The starting design is a helical minibinder of 64 residues, set against a CesD/SycD/LcrH family type III secretion system chaperone from Stenotrophomonas.

Target sequence: MVEALLESLRSGVTLRELKGVDDTTMEAVYAYAHQFYVNGQLDEAEKFFRFLYMFDFHNGDYVFGLASVYQLKKDYQKAIDLYAVAYALVRQDERPLFHAGQCHLALGRRGMARGCFEDVLSRCRDEEMADRARTYLELIAEGAPKDAFDSTAAE

Starting binder: MDFSKYEGMSREELKEAFKDMSVSDAFELLKKYYGMNPSEIIDFIFEVQYEEDPELVKKFYGIR

Computed backbone of the complex, before any changes:
């Protein structure tokens, strides 16, 4: 079982293909996951995003959603690990990198956060995200205390 | 679809039947015939997947 699944993952076959989960079902589960997330029902959102990720681990939106849930639950290391997966899956999307930077700041890892935000600026086409990354970089350069970042993130 | 052949099944019998059914058909059966909400359906399907392949479920639940 495990070896067959690993071979399927290497070949690109997802569990949703093996177990028969159609687009309508995946879309419905995603809509519920998003609704729970927006409503602040983070344990439910986590459960639904875990379903999506387990059945279709190739979809960067699913793992990004799961990472976002962990960030809101303040499980920053789990969020960072999952944002790294999301970033690897969708190279043109800088959102996971930006949010990983925020998580590093929450853990007090200013050097790692600076690296994330600098990389966002070098690649990002979203002007609003770039402006936010610059703000974080300025606060890091000024030696701002940790609570200054919390106020900026809460925005 | 005709869900009458699943009538009267225990939870354990239903879990065994779901191993031969597509996950989308399982969703439809549980929602329309058993009146489960989406969260209950997700729990049931995770339970089935855990019994079939516990190491797979642990892998995706235990990301650290």
């Amino acid at each position: 079982m495990v070896e067959a699944l690993l071979e399927s993952l290497r070949s690109g076959v997802t569990l949703r293909e093996l177990k028969g989960v159609d687009d309508t079902t995946m879309e419905a589960v995603y809509a519920y996951a998003h609704q729970f997330y927006v409503n602040g029902q983070l344990d439910e959102a986590e459960k639904f995003f875990r379903f999506l990720y387990m059945f279709d681990f190739h979809n960067g939106d699913y793992v990004f959603g799961l990472a976002s849930v962990y960030q809101l639950k303040k499980d920053y290391q789990k969020a960072i690990d999952l944002y790294a997966v999301a970033y690897a899956l969708v190279r043109q999307d800088e959102r996971p990198l930006f949010h990983a930077g925020q998580c590093h700041l929450a853990l007090g890892r200013r050097g790692m956060a600076r690296g994330c935000f600098e990389d966002v600026l070098s690649r990002c086409r979203d002007e609003e995200m770039a402006d936010r990354a610059r703000t974080y970089l300025e606060l890091i350069a000024e030696g701002a205390p940790k609570d200054a970042f919390d106020s900026t993130a809460a925005e | 679809m005709d869900f009458s052949k699943y009538e009267g099944m225990s939870r354990e019998e239903l879990k065994e039947a779901f191993k031969d059914m597509s996950v989308s058909d399982a969703f439809e059966l549980l929602k329309k015939y058993y009146g489960m909400n989406p969260s209950e359906i997700i729990d049931f399907i995770f339970e089935v997947q855990y019994e079939e392949d516990p190491e797979l479920v642990k892998k995706f639940y235990g990301i650290r």

At the start of the binder's second helix, Val23 and Ser24 hydrogen-bond to the target's Lys19–Thr25 stretch. From the third helix, Ile42, Ile45 and Phe46 cover target Phe51 and its neighbours, while Ser39 and Asp43 make polar contacts with target Lys47. In the fourth helix, Phe60 rests against target Tyr53, Met54 and Phe57.

All structures and binding outcomes here are computed, and none has been measured. Each design makes substitutions in the template, meaning the best binder so far, which changes only when a design improves on it.

## Design 1

What happens with Ser24→Gln + Gln49→Ala + Asp53→Arg + Phe60→His?

Result: The modelled interface deteriorates sharply. No reliable placement emerges, so the new contacts are unknown. Ser24's hydrogen bonds and Phe60's hydrophobic contacts are both at stake, but no single substitution can be blamed.

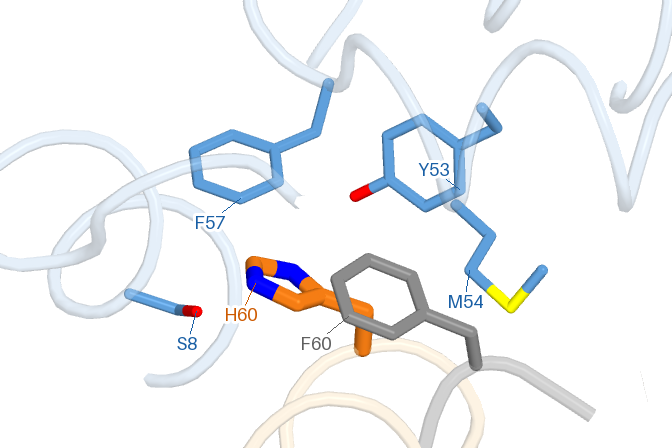
Phe60→His near target Tyr53, Met54 and Phe57, with the old side chain gray, the new one orange and target residues blue. Here and below, any dashes link polar atoms that lie close in one sampled model; the text goes by what most predictions agree on, which may be fewer bonds.

## Design 2

How does Phe60→Trp fare alone?

Result: Predicted affinity is lower. Tryptophan still meets target Tyr53, Met54 and Phe57 and also reaches Leu5, but the backbone hydrogen bond to target Arg50 disappears. The larger ring may displace the binder's backbone.

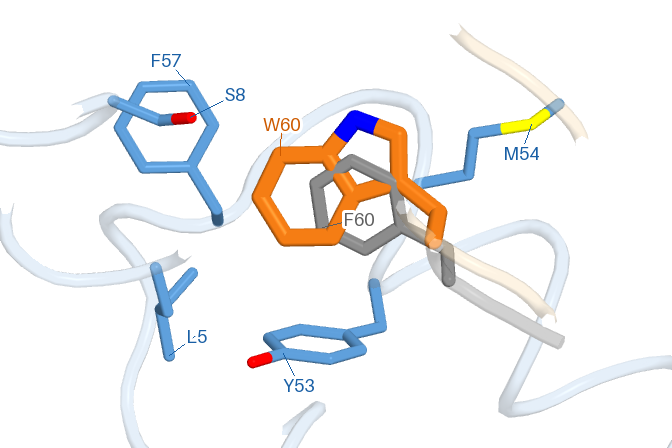
Phe60→Trp among target Leu5, Tyr53, Met54 and Phe57.

## Design 3

What follows from Phe18→Tyr + Glu28→Lys + Lys59→Phe + Tyr61→Met?

Result: The modelled interface improves, and this becomes the template. Tyr18 gains contact and a backbone hydrogen bond with target Lys19. Phe59 lies against target Leu5, where lysine only grazed Leu9. Met61 preserves the contacts with target Arg50, and position 28 stays off the interface.

The gains apparently outweigh some losses, including binder Glu52's salt bridge to target Lys19, though the credit cannot be divided.

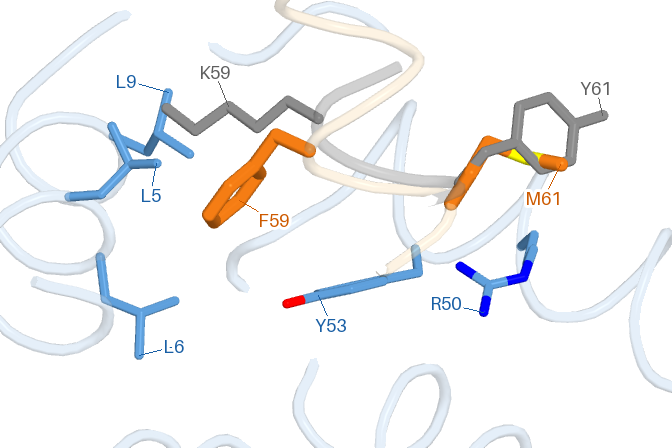
Tyr61→Met and Lys59→Phe with target Leu5, Leu9, Arg50 and Tyr53.

## Design 4

What does Met21→Phe + Ile45→Leu + Leu56→Met + Phe60→Tyr do?

Result: It is predicted to impair binding severely. Tyr60 keeps phenylalanine's contacts, Met56 settles against target Leu15, and Phe21 finds no lasting partner. However, Leu45 loses target Phe55, binder Phe27 loses target Phe51, and binder Tyr18 loses its hydrogen bond. Poorer coverage of the target's aromatic patch is a plausible cause.

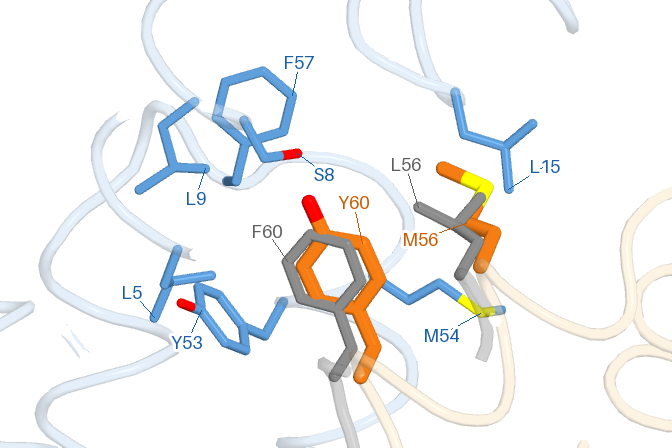
Phe60→Tyr and Leu56→Met with target Leu15, Tyr53, Met54 and Phe57.

## Design 5

What is the effect of Ser24→Tyr?

Result: Predicted affinity is much lower. Serine hydrogen-bonds to target Gly20, Asp22 and Thr25, whereas tyrosine merely brushes Thr25. Binder Val23 also loses its backbone bonds to target Lys19 and Gly20. Both side chains have a hydroxyl, but probably only the short one lets the backbones sit close.

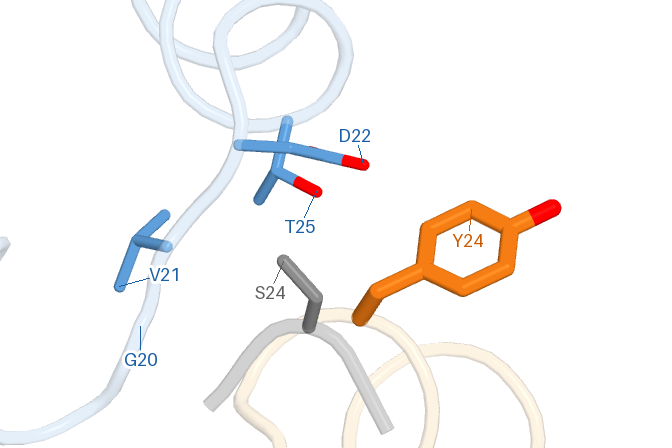
Ser24→Tyr beside target Gly20, Asp22 and Thr25.

## Design 6

How does Ser24→Leu + Phe27→Asn + Ser39→Ala + Gln49→Asn compare?

Result: The modelled interface deteriorates badly, leaving the binder's position uncertain. The set removes two hydroxyls, including Ser39's partner for target Glu44 and Lys47, and the ring that covers target Val29 and Phe51. Any of these losses could matter.

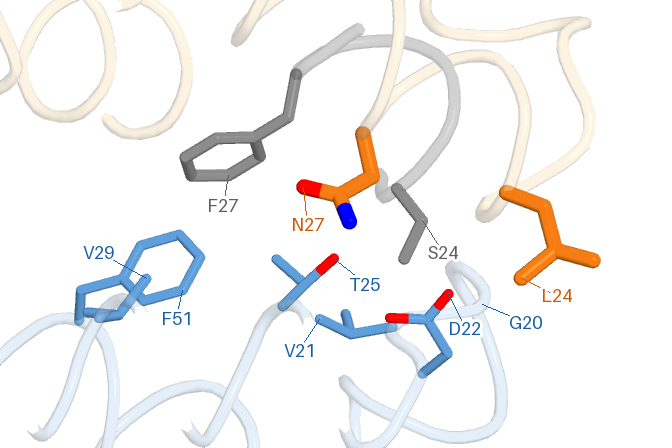
Ser24→Leu and Phe27→Asn, overlaid on the earlier pose, near target Asp22, Thr25, Val29 and Phe51.

## Design 7

What does Phe60→Trp do in the current template?

Result: Predicted affinity is again lower. The ring now reaches target Leu9, and the backbone bond to target Arg50 is lost as before. Extra hydrophobic contact seems not to pay for a disturbed fit.

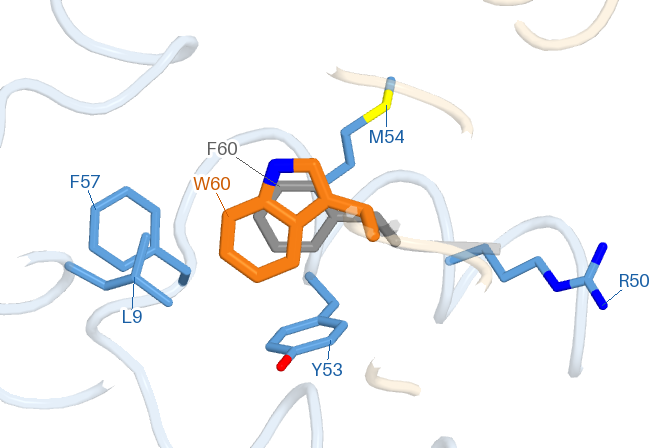
Phe60→Trp with target Leu9, Arg50, Tyr53, Met54 and Phe57.

## Design 8

What comes of Asp43→Glu + Phe46→Tyr?

Result: The pair is predicted to impair binding greatly. Glu43 keeps the salt bridge to target Lys47. Tyr46 gives up contact with target Arg50, but touches Lys47 and hydrogen-bonds to the backbone of Lys47 and Phe51. These contacts do not readily explain the drop. Burying a hydroxyl may be costly, or the longer acid may fit poorly.

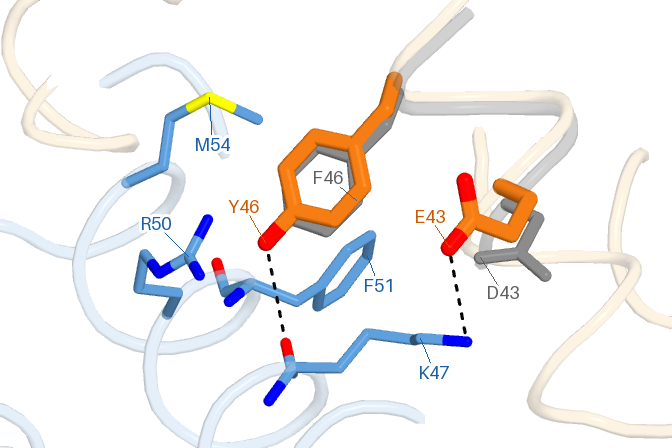
Phe46→Tyr and Asp43→Glu against target Lys47, Arg50, Phe51 and Met54.

## Design 9

What about Asp43→Phe + Arg64→Gln?

Result: Predicted affinity is far lower, and no dependable binding mode is found. Arg64 has no stable target contact in the template, so suspicion falls on position 43, where phenylalanine cannot form a salt bridge with target Lys47.

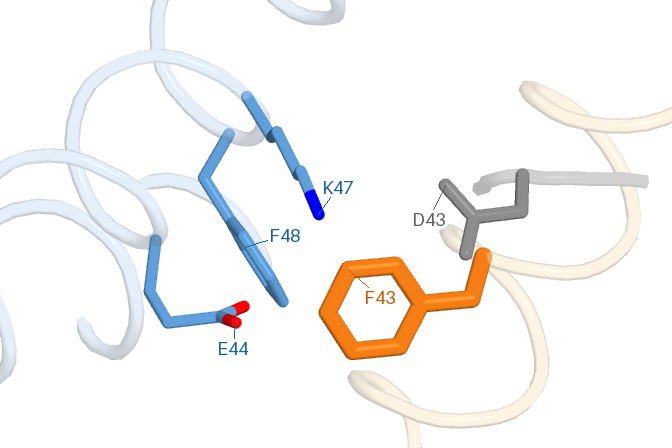
Asp43→Phe near target Glu44, Lys47 and Phe48.

## Design 10

How does Ser24→Glu + Ile45→Leu + Phe46→Asp + Phe60→Trp turn out?

Result: The modelled interface deteriorates markedly. Glu24 puts a negative charge beside target Asp22, and binder Val23 loses its backbone bonds. Asp46 hardly reaches target Phe51 and Met54, Leu45 loses target Phe55, and Trp60 loses the bond to target Arg50. Repulsion and lost hydrophobic contact may both contribute.

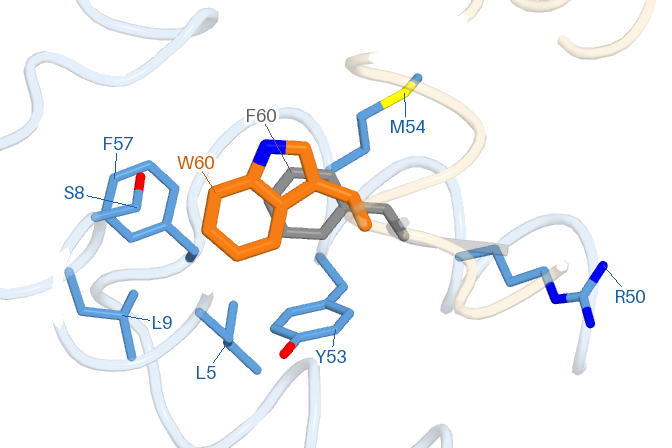
Phe60→Trp with target Leu5, Arg50, Tyr53, Met54 and Phe57.

## Design 11

What happens with Val23→Thr + Met36→Tyr + Gln49→Glu + Arg64→Asn?

Result: Predicted affinity is about the same, so the template stays. Threonine, branched like valine, keeps the same contacts. Glu49 gains a salt bridge to target Lys19, while binder Tyr18 loses its hydrogen bond to that residue. Positions 36 and 64 remain unengaged. Gains and costs may be cancelling.

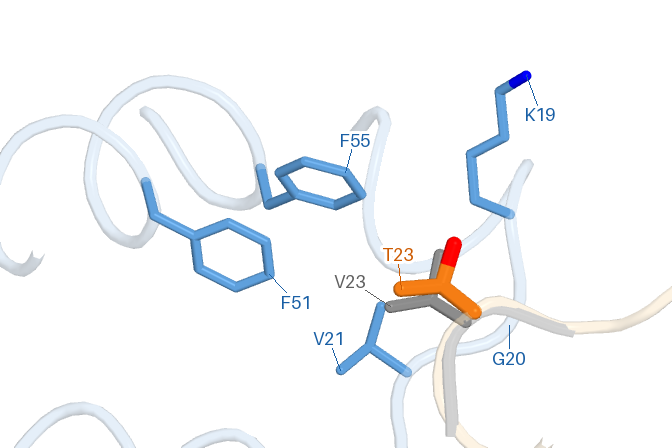
Val23→Thr beside target Lys19, Gly20, Val21 and Phe55.

## Design 12

What follows from Ser24→Pro + Ile45→Leu + Gln49→Glu + Phe60→Ser?

Result: The set is predicted to impair binding severely, and the binder cannot be placed with confidence. Proline lacks both serine's hydroxyl and a backbone NH, while Ser60 removes the ring that meets target Tyr53, Met54 and Phe57. Either could contribute, and Glu49 cannot be judged in this company.

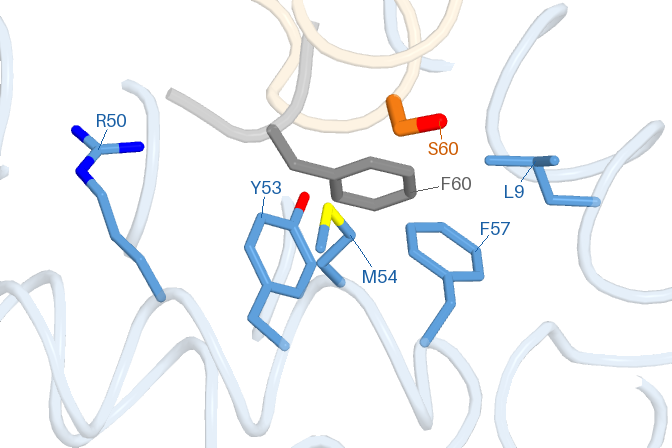
Phe60→Ser, overlaid on the earlier pose, near target Tyr53, Met54 and Phe57.

## Design 13

How does Val23→Gln + Ser24→Val fare?

Result: Predicted affinity is much lower, with no trustworthy arrangement of the complex. Both side chains grow where the binder's backbone meets target Lys19 and Gly20, and valine offers no hydroxyl to target Asp22 or Thr25. Crowding and lost hydrogen bonds are plausible causes.

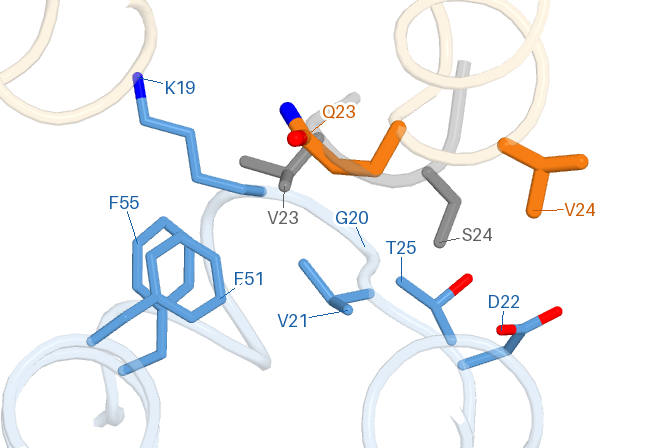
Val23→Gln and Ser24→Val along target Lys19–Asp22 and Thr25.

## Design 14

What does Phe27→Ile + Pro38→Ser + Phe59→Tyr + Phe60→Trp do?

Result: The modelled interface deteriorates sharply, and the docking is uncertain. Trp60 is already unfavourable alone. The other substitutions may add to the cost by disturbing Phe27 against target Phe51, Pro38 against target Tyr32 and Phe48, and Phe59 against target Leu5.

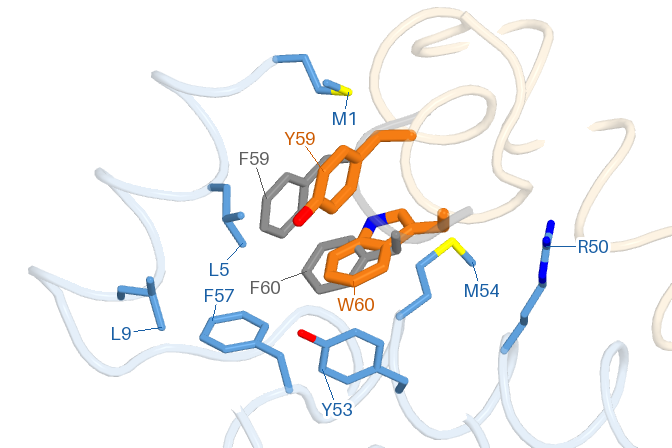
Phe60→Trp and Phe59→Tyr near target Leu5, Tyr53, Met54 and Phe57.

## Design 15

What is the effect of Gln49→Glu alone?

Result: Predicted affinity is higher, and Glu49 enters the template. Similar in size to glutamine, it keeps the contact with target Met54 and adds a salt bridge to target Lys19. Binder Glu52 also pairs with that lysine, while binder Tyr18 largely lets go of it. The charge pairing probably supplies the gain, which the accompanying substitutions may have masked in design 11.

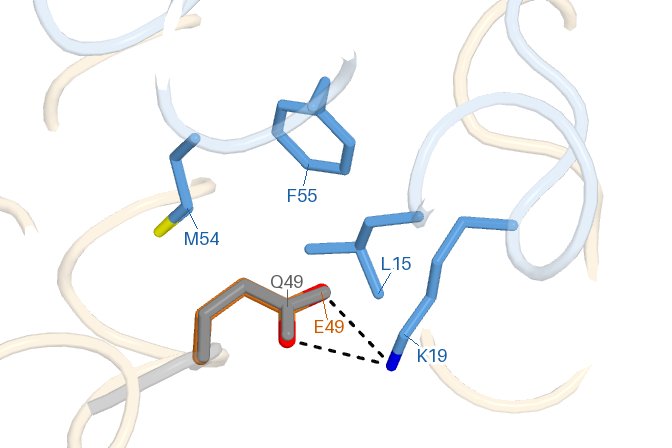
Gln49→Glu with target Lys19, Met54 and Phe55.

## Design 16

What comes of Ser24→His?

Result: Predicted affinity is far lower. Histidine can form hydrogen bonds, yet here it only skims target Asp22 and Thr25, and binder Val23 loses its hold on target Lys19. As with tyrosine, the side chain seems too large for this close approach.

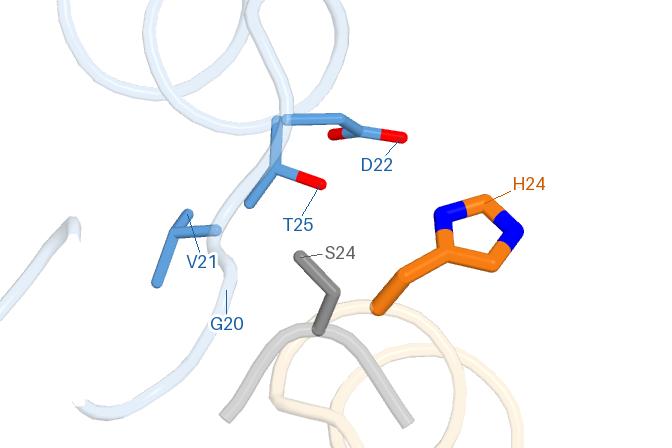
Ser24→His beside target Gly20, Asp22 and Thr25.

## Design 17

How does Glu7→Ala compare?

Result: The modelled interface is essentially unchanged, and the template keeps Glu7. Neither side chain at this loop position has a stable target contact, which fits the lack of effect.

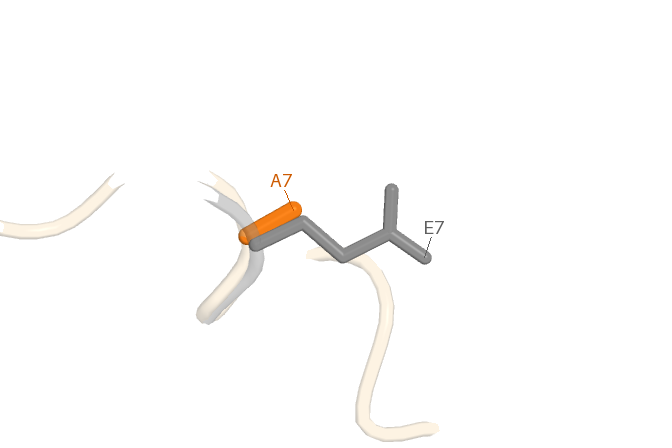
Glu7→Ala, with no target residue close enough to draw.

## Design 18

What happens with Ala26→Met + Glu52→Leu?

Result: The pair is predicted to improve binding, and both join the template. Position 26 stays off the interface, and Leu52 trades a salt bridge with target Lys19 for a glancing touch, so the contacts do not explain the gain. Perhaps binder Glu49 makes a second acid redundant, or Met26 steadies the binder's fold.

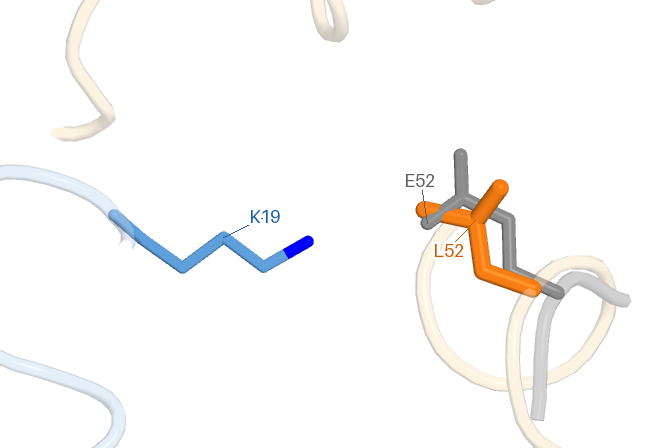
Glu52→Leu beside target Lys19.

## Design 19

What does Tyr18→Leu do?

Result: Predicted affinity is lower, so Tyr18 stays. Tyrosine lightly touches target Lys19 and Phe55, whereas leucine has no lasting target contact, and binder Glu49 now reaches Phe55. These small shifts explain little, though the ring may help support the edge of the interface.

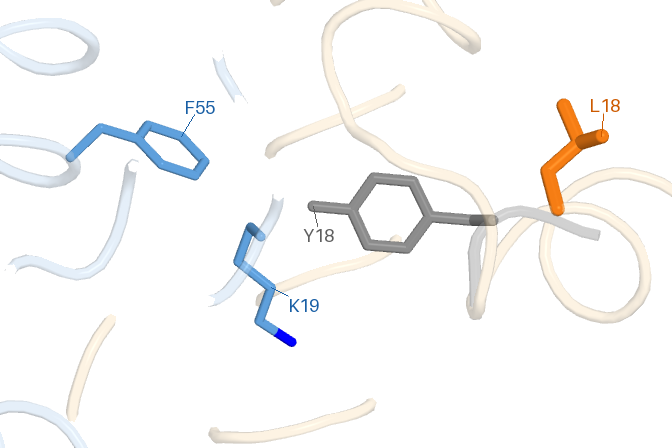
Tyr18→Leu near target Lys19 and Phe55.

## The resulting binder

The best is design 18, which carries Phe18→Tyr + Ala26→Met + Glu28→Lys + Gln49→Glu + Glu52→Leu + Lys59→Phe + Tyr61→Met. Its predicted affinity is much higher than the starting design's, and its interface is modelled with confidence.

Final binder: MDFSKYEGMSREELKEAYKDMSVSDMFKLLKKYYGMNPSEIIDFIFEVEYELDPELVKFFMGIR

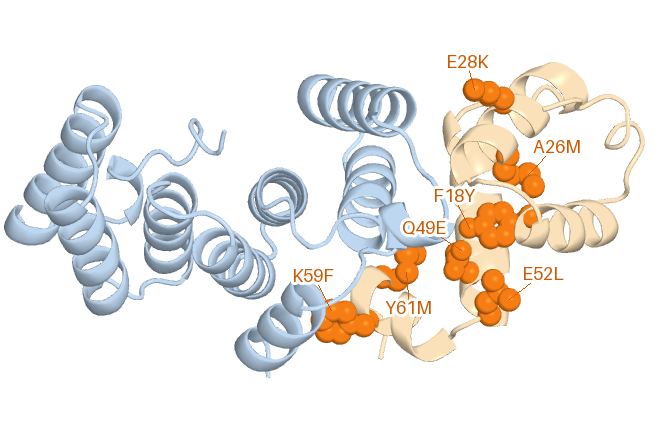
The whole final complex, with the target pale blue, the binder pale orange and side chains that differ from the start as orange spheres.

## What this target wants

The predictions favor a close backbone approach to target Lys19 and Gly20, with a compact residue such as valine at binder position 23 and serine at 24, bonding to target Asp22 and Thr25. Every design that replaces Ser24 fares much worse.

They also favor hydrophobic cover for target Phe48, Phe51, Met54 and Phe55, supplied by binder Phe27, Pro38, Ile42, Ile45 and Phe46, although none of these is varied alone. Binder position 60 suits phenylalanine, which meets target Tyr53, Met54 and Phe57 while its backbone bonds to Arg50.

Around this core, the favored partners are binder Ser39 and Asp43 for target Lys47, and binder Glu49 for target Lys19. A second acid at position 52 appears dispensable, while tyrosine is preferred over leucine at 18.

The clearest things to avoid are bulk at position 24 and tryptophan at 60. Combined substitutions also argue, less firmly, against an acid near target Asp22, leucine at 45, polar groups at 46 and removal of the charge at 43.